# Interface variants of a minibinder against an archaeal ArnR1-like protein

The target was an archaeal ArnR1-like winged helix-turn-helix domain-containing protein, or possibly one domain of it.

Target sequence: MNPMRRQRDFPVTLYRILLYLSRMRSKDKNTKRLIRIERATGVDRKELKKILNSLVEAELVDIIDSGEVGRGGHPRVHWEITEAGKVWRSDIGRFIQLGQKMGEYPRSFFFLPSDEL

Starting binder sequence: SEEEERQAEILKQFIFLIFEKLDKGEPISLDEARAYLENNGLKPERTAILMALVEGHVSGELSADQLEDYLSDFYDGFEEDPEKHVKQWAKELQ

Predicted starting complex, target first:
Amino acid sequence: MNPMRRQRDFPVTLYRILLYLSRMRSKDKNTKRLIRIERATGVDRKELKKILNSLVEAELVDIIDSGEVGRGGHPRVHWEITEAGKVWRSDIGRFIQLGQKMGEYPRSFFFLPSDEL
Amino acid sequence: SEEEERQAEILKQFIFLIFEKLDKGEPISLDEARAYLENNGLKPERTAILMALVEGHVSGELSADQLEDYLSDFYDGFEEDPEKHVKQWAKELQ
């Protein structure tokens, strides 16, 4: 297995999640619910939940429970990036940039899939 | 299970299509929505729930924001025990 495949997928995936949450900070909290993040980043639901949980554990993202209970009885939650998360997004961006200079990452890795729309 | 993963994917792609129409202010065709769900093989009880929500919006009972909220609620609860989740929703919709 090519080790760069794992590295390429994880840093770019992480960067895109943090980028989306950075852009949507002042928007309605519904844009930061699971399905909206999944739509914007293209990250599968199971993997996205794992990454979001890790980001919350690392204090790079907060999970917000407003106390509302959705239809069907589940709490409505959404995610917000922290200041530390913004710093780390920038650090990952520099990593991706270095990977591009080394010829290992394409230039498109800096953009959300939705940026092409 | 493999079947539940397939069902979840159909559900996700349907919701993505609805969100796209809502974001653009485009009308939602009930016939096209039902055909999408049926042709892809979403289980009938799940189809009925989603169609009740979409019909509620098309009829003017649900705002676009309410439809988005309810679709998001359904999606959020679908993973752990889909059949229990579906039964709960069916009861609440009557």

All structures and outcomes described here were computational predictions, not laboratory measurements.

## Binder helices facing the target's arginines

In trial 1, grafting E20A, E68R and D73M onto the starting design, the initial baseline, was predicted to loosen its grip greatly. The binder's Glu20 had formed a salt bridge with target Arg39, its Glu68 with target Arg36, and its Asp73 with target Arg33 and Arg76. The variant could not be placed reliably on the target. Removing negative charges and adding a positive one probably suited this basic surface poorly, although the individual effects could not be separated.

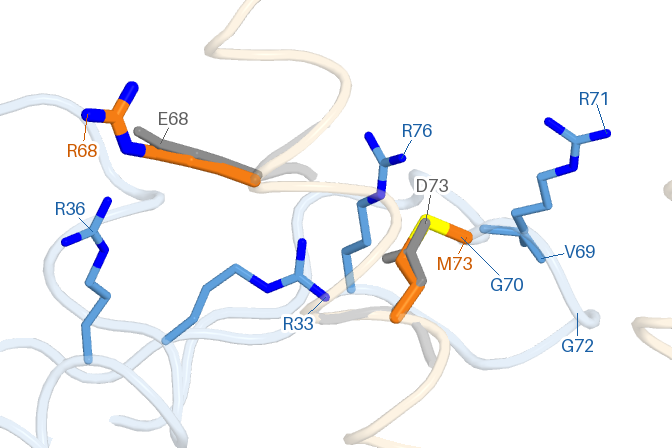
D73M and E68R laid onto the earlier design's pose, with old side chains in gray, new ones in orange and target residues, including Arg33, Arg36 and Arg76, in blue. In every panel, a dashed line is a polar contact in that particular model; the description keeps to bonds found in a majority of the models.

Trial 2 compared the F19R, E92R and L93I variant with the same baseline, and its predicted binding was far worse. Binder Phe19 had rested against target Ile35, Arg36 and Arg39. On helix 5 of the binder, Glu92 had hydrogen-bonded to the backbone of target Gly72, while Leu93 only grazed target Arg71. No dependable arrangement emerged for the variant. Lost aromatic packing and repulsion between arginines were both plausible causes.

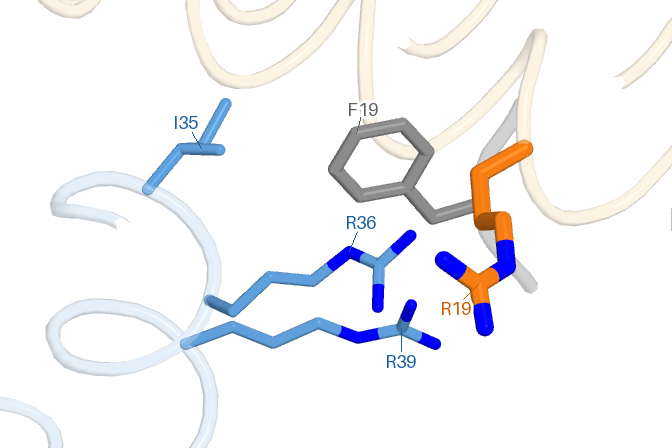
F19R on the binder, with target Ile35, Arg36 and Arg39.

In trial 3, D73F seemed to diminish the modelled affinity sharply. Besides pairing with target Arg33 and Arg76, binder Asp73 had packed against target Gly70 and Arg71 and hydrogen-bonded to the latter's backbone. With phenylalanine there, the binder's position became uncertain. A bulky, uncharged ring presumably could not replace a small carboxylate in such polar surroundings, and the change was dropped.

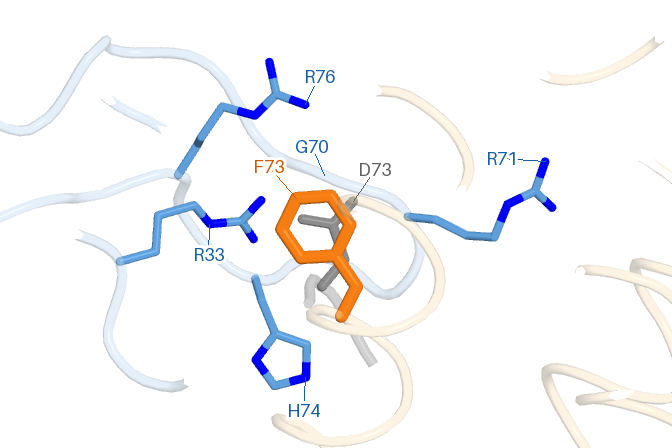
D73F among target Arg33, Gly70, Arg71, His74 and Arg76.

With E92Y in place in trial 4, the binder was predicted to bind about as before. Binder Tyr92 gave up the glutamate's hydrogen bond to the target Gly72 backbone, but packed against and hydrogen-bonded to target Arg71. Binder Asp69 gained salt bridges to target Arg33 and Arg71, and binder Asp73 also paired with that Arg71. Meanwhile, binder Asp69 and Trp89 lost contact with target Asn30 and Gly72, respectively. These shifts may have cancelled out, and the baseline was retained.

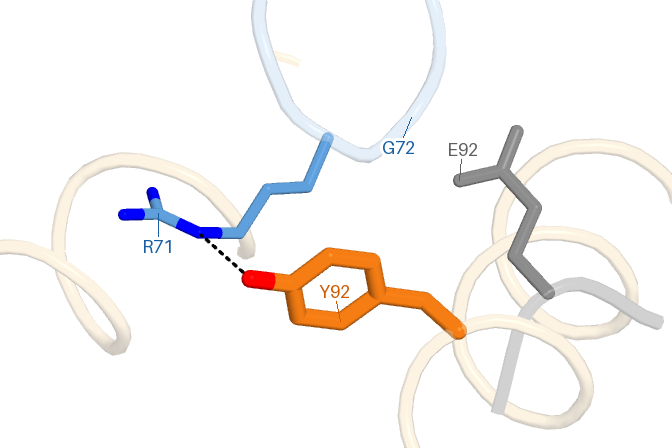
E92Y beside target Arg71 and Gly72.

Trial 5 tested D69Y, which came out about level with the baseline in predicted binding. Binder Tyr69 still lay against target Arg76, but lacked the aspartate's salt bridge to it and its hydrogen bond to target Asn30. Among other rearrangements, target Arg45 lost its pairing with binder Glu79 and gained a backbone hydrogen bond with binder Phe78. A charge at binder position 69 thus appeared dispensable, but the change was not kept.

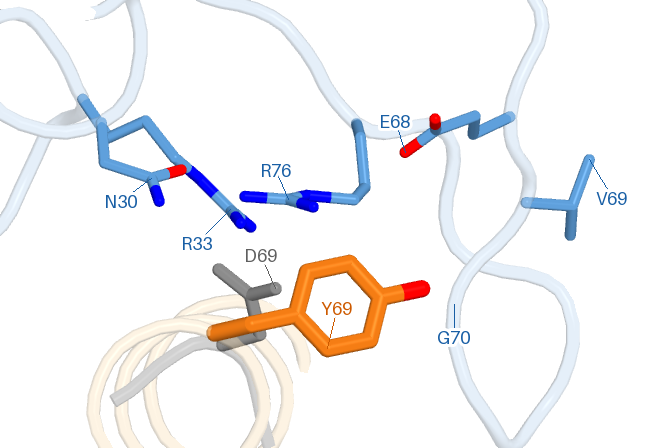
D69Y with nearby target residues, including Asn30, Arg33 and Arg76.

## The surface around target Ile35 and Arg45

In trial 6, F16Q, D76T and E79L together were expected to weaken the complex severely. Binder Phe16 had covered target Ile35, Glu38 and Arg39. Binder Asp76 had formed a salt bridge with target Arg33 and a backbone hydrogen bond with target Arg45, and binder Glu79 had paired with target Arg45 and Lys49. The variant's contacts could not be modelled with confidence. Reduced nonpolar packing and lost charge pairing may both have contributed.

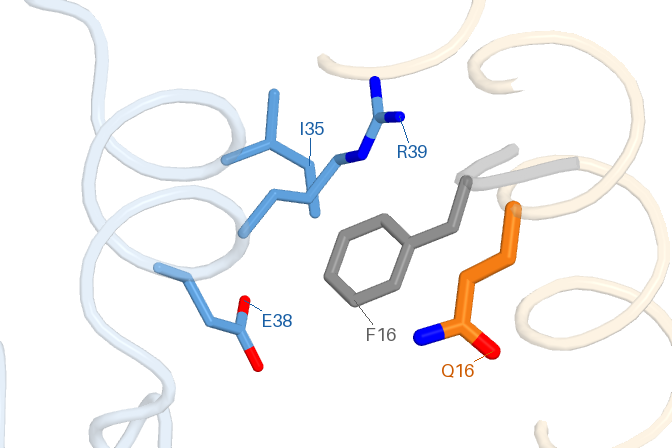
F16Q opposite target Ile35, Glu38 and Arg39.

Introducing F16Y, E68K and Y75R into the baseline in trial 7 greatly loosened its predicted grip. Binder Tyr75 had packed against target Ile35 and Arg45, with a hydrogen bond to target Glu38 and a backbone hydrogen bond to Arg45. Binder Phe16 had shared the same isoleucine, and binder Glu68 had paired with target Arg36. No convincing binding mode remained, possibly because the changes removed a well-seated ring and brought positive charges toward the target's arginines.

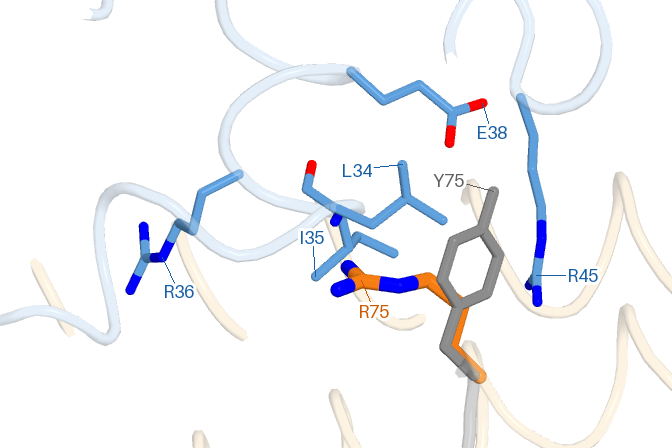
Y75R laid onto the earlier design's pose, with target Leu34, Ile35, Arg36, Glu38 and Arg45.

The E79V variant was assessed against the baseline in trial 8, and its computed binding was better. Glu79, in a binder loop, had formed salt bridges with target Arg45 and Lys49, whereas valine simply packed against that arginine. Exposed salt bridges often yield little net benefit because water competes for both partners, so a compact nonpolar contact may have served better in this background. E79V was carried into the new baseline.

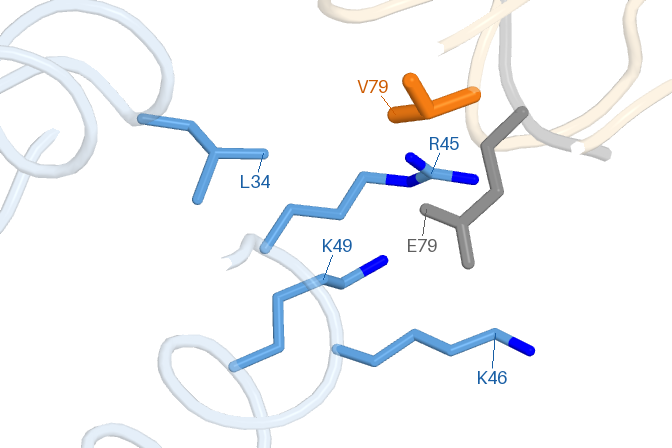
E79V near target Leu34, Arg45, Lys46 and Lys49.

In trial 9, F16E, D73E and D76H appeared to reduce the predicted affinity greatly. They replaced the binder ring covering target Ile35, lengthened the binder acid held by target Arg33 and Arg76, and removed another acidic partner of Arg33. The variant had no trustworthy placement, so the responsible change could not be identified. The result suggested that extra negative charge was not sufficient in itself against this basic target.

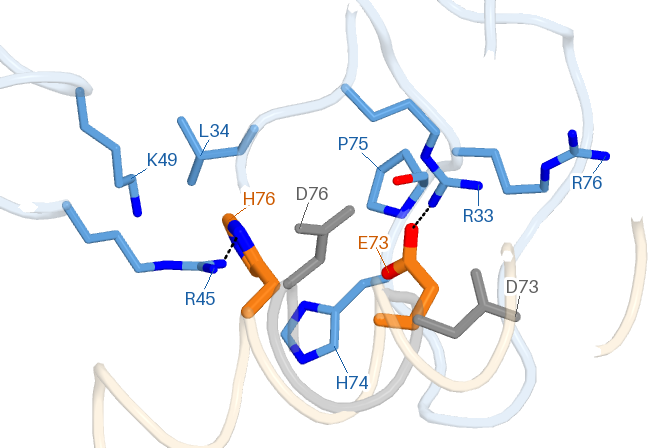
D73E and D76H with target residues including Arg33, Arg45, His74 and Arg76.

## Binder helix 5 and the target's glycine-rich loop

Once E92L was introduced in trial 10, the binder was predicted to bind far more loosely. Binder Leu92 leaned on target Arg71 but could not make the glutamate's hydrogen bond to the target Gly72 backbone. Binder Tyr70 gained a hydrogen bond to target Arg71. The missing backbone interaction may have mattered here, but it could not be the whole explanation, since its loss had been tolerated in trial 4.

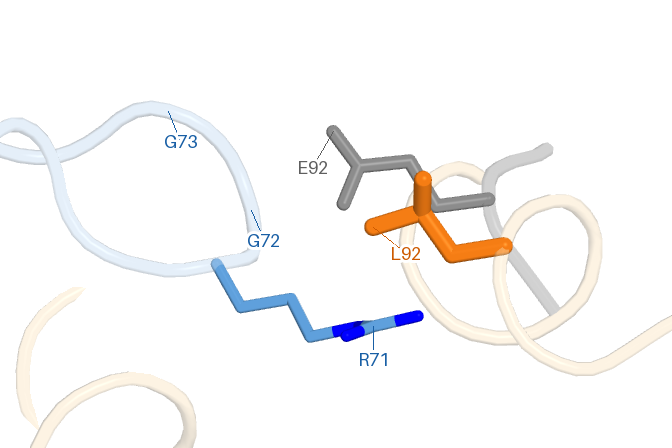
E92L alongside target Arg71, Gly72 and Gly73.

Trial 11 tested E92Y on the Val79 baseline, where it fell far behind in predicted binding. As in trial 4, binder Tyr92 exchanged the bond to target Gly72 for packing and hydrogen bonding with target Arg71. Binder Asp76 also came to touch target His74. These contacts did not explain why a formerly neutral change was now so costly. Its effect apparently depended on the background, and binder Glu92 was retained.

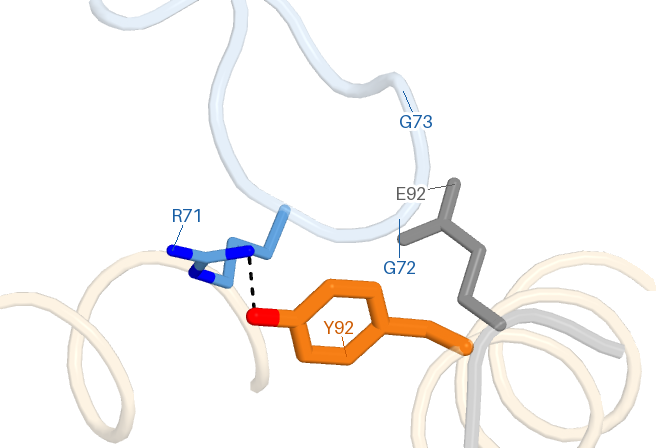
E92Y alongside target Arg71, Gly72 and Gly73.

## The target's Asn30 to Arg39 segment and the adjoining loop

In trial 12, I15L was expected to leave the strength of the complex essentially unchanged. Both side chains, on binder helix 1, packed against target Ile35, suggesting that either aliphatic shape would serve. Binder Phe16 and Phe19 lost packing with target Glu38 and Arg39, respectively, while binder Glu68 gained contact with target Asn30 and binder Glu92 paired with target Arg71. The baseline kept its isoleucine.

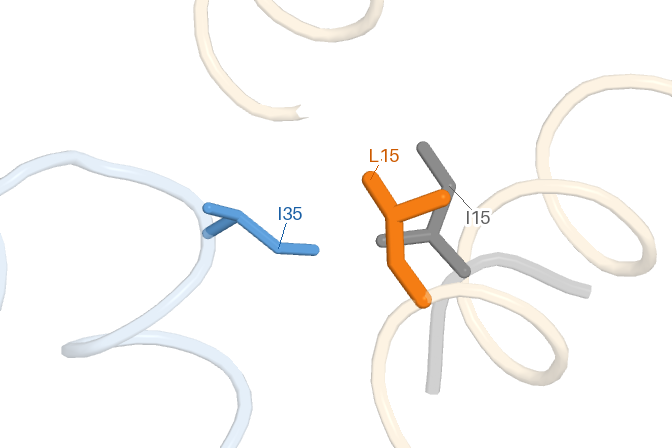
I15L next to target Ile35.

Grafting E68D onto the baseline in trial 13 improved its predicted grip. Asp68, on binder helix 4, preserved the salt bridge with target Arg36 and also packed against target Asn30, which gained a hydrogen bond with binder Asp65. Being one methylene shorter, aspartate may have allowed a closer fit to that loop without sacrificing the charge. E68D joined E79V in the baseline.

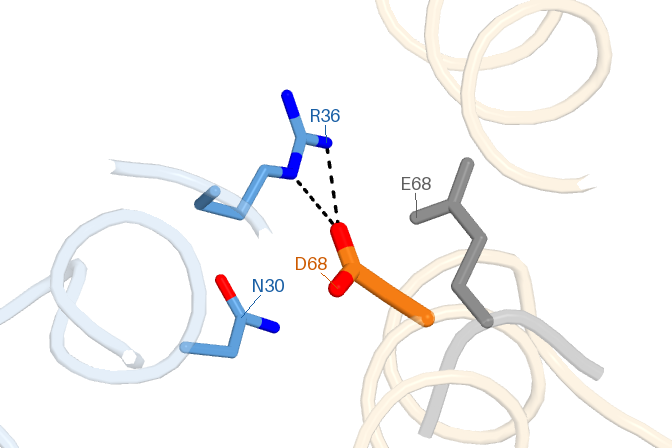
E68D with target Asn30 and Arg36.

Trial 14 set the E80H variant against this baseline, and its modelled binding was worse. Glu80, in the binder loop, had only brushed target His74, and histidine made no lasting contact. Elsewhere, binder Asp65 and Asp68 lost their contacts with target Asn30, and binder Phe16 lost a backbone hydrogen bond to target Arg39. Gains included a salt bridge from binder Glu5 to target Lys46. The local contacts offered little explanation, so the cost may have been indirect.

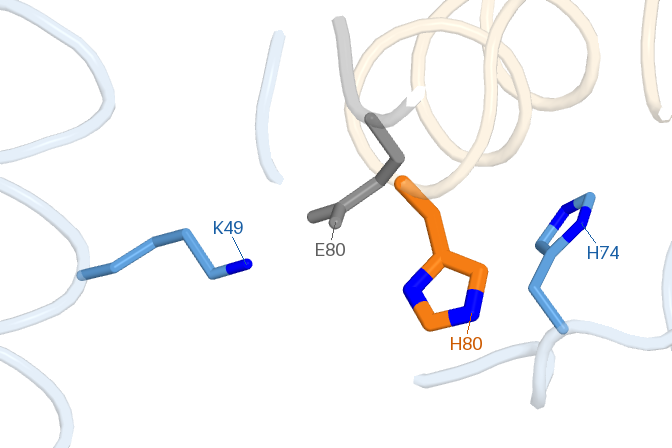
E80H with target Lys49 and His74.

In trial 15, D23Y seemed to lower the computed affinity. Asp23, on binder helix 1, had formed salt bridges with target Arg36 and Arg39. Tyrosine hydrogen-bonded to the former and lay against the latter, probably a poor exchange for charge pairing. Among wider shifts, binder Ile15 lost contact with target Ile35, although binder Glu5 reached target Arg45 and Lys46. Neither this change nor E80H was carried forward.

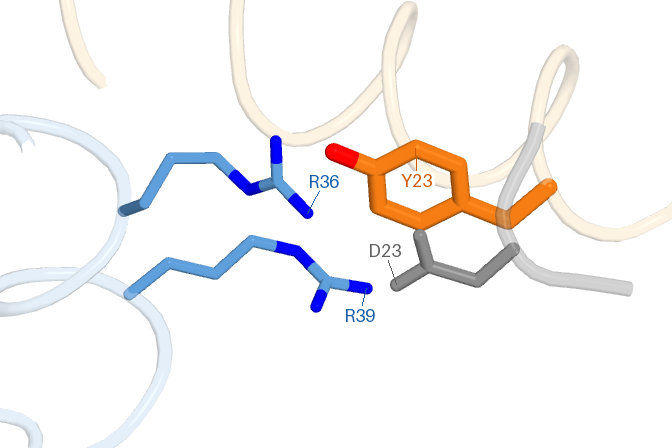
D23Y facing target Arg36 and Arg39.

With D69S, V79E and W89F in place in trial 16, the binder was predicted to bind more tightly. Binder Ser69 replaced salt bridges to target Arg33 and Arg76 with hydrogen bonds and kept a backbone hydrogen bond to Arg33. Binder Val79 had by then scarcely reached target Arg45, and the restored glutamate paired with target Lys49. Binder Phe89 packed against target Arg71 as tryptophan had, and binder Tyr75 regained hydrogen bonds with target Glu38 and Arg45. No single change could be credited, and all three entered the baseline, reversing E79V.

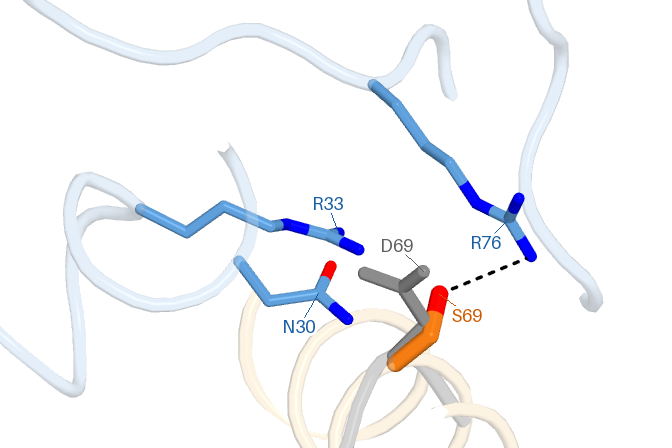
D69S with target Asn30, Arg33 and Arg76.

Trial 17 tested D73E, which came out far behind the baseline in predicted binding. Binder Glu73 kept the salt bridge to target Arg76, the contact with target Gly70 and the hydrogen bond to the target Arg71 backbone. However, it no longer paired with target Arg33 or packed against Arg71, and binder Glu92 lost its packing against target Gly72. Because the charge was unchanged, the site probably depended on the shorter reach of aspartate.

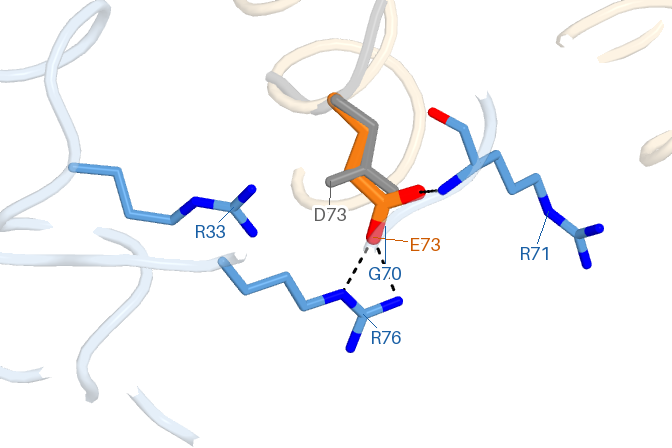
D73E among target Arg33, Gly70, Arg71 and Arg76.

## The interface as a whole

The best design came from trial 16 and differed from the start by E68D, D69S and W89F. Its predicted binding was far better than that of the starting design, and its interface was modelled with confidence.

Final binder sequence: SEEEERQAEILKQFIFLIFEKLDKGEPISLDEARAYLENNGLKPERTAILMALVEGHVSGELSADQLDSYLSDFYDGFEEDPEKHVKQFAKELQ

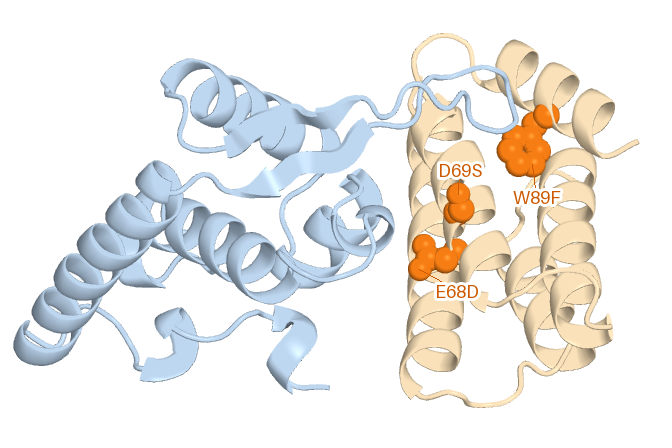
The whole final complex, with the target in pale blue, the binder in pale orange and side chains that differ from the start as orange spheres.

The predictions favored a nonpolar cluster over target Ile35, flanked by well-placed acids. The binder supplied this cluster through Phe16, Phe19, Tyr75 and either isoleucine or leucine at position 15. Every variant that altered one of these aromatic residues fared far worse, although always with other changes present.

Among the binder's acids, Asp73 was the clearest preference: it engaged target Arg33, Arg76 and the Arg71 backbone, and even glutamate was a poor substitute. Aspartate also outperformed tyrosine at binder position 23, facing target Arg36 and Arg39, and glutamate at position 68, facing target Asn30 and Arg36. Binder Lys12, Glu20 and Asp76 supplied further salt bridges but were never varied alone. Glutamate was the safest choice at binder position 92, beside target Gly72. Binder positions 69, 79 and 89 appeared more permissive, accommodating aspartate, tyrosine or serine at 69, glutamate or valine at 79, and tryptophan or phenylalanine at 89 in the backgrounds tried.

Overall, the predictions favored keeping the aromatic cluster intact and matching acids to the target's arginines in length as well as charge. They disfavored bulky neutral replacements for binder Asp23 or Asp73, and combinations that brought new lysines or arginines against the target's basic face.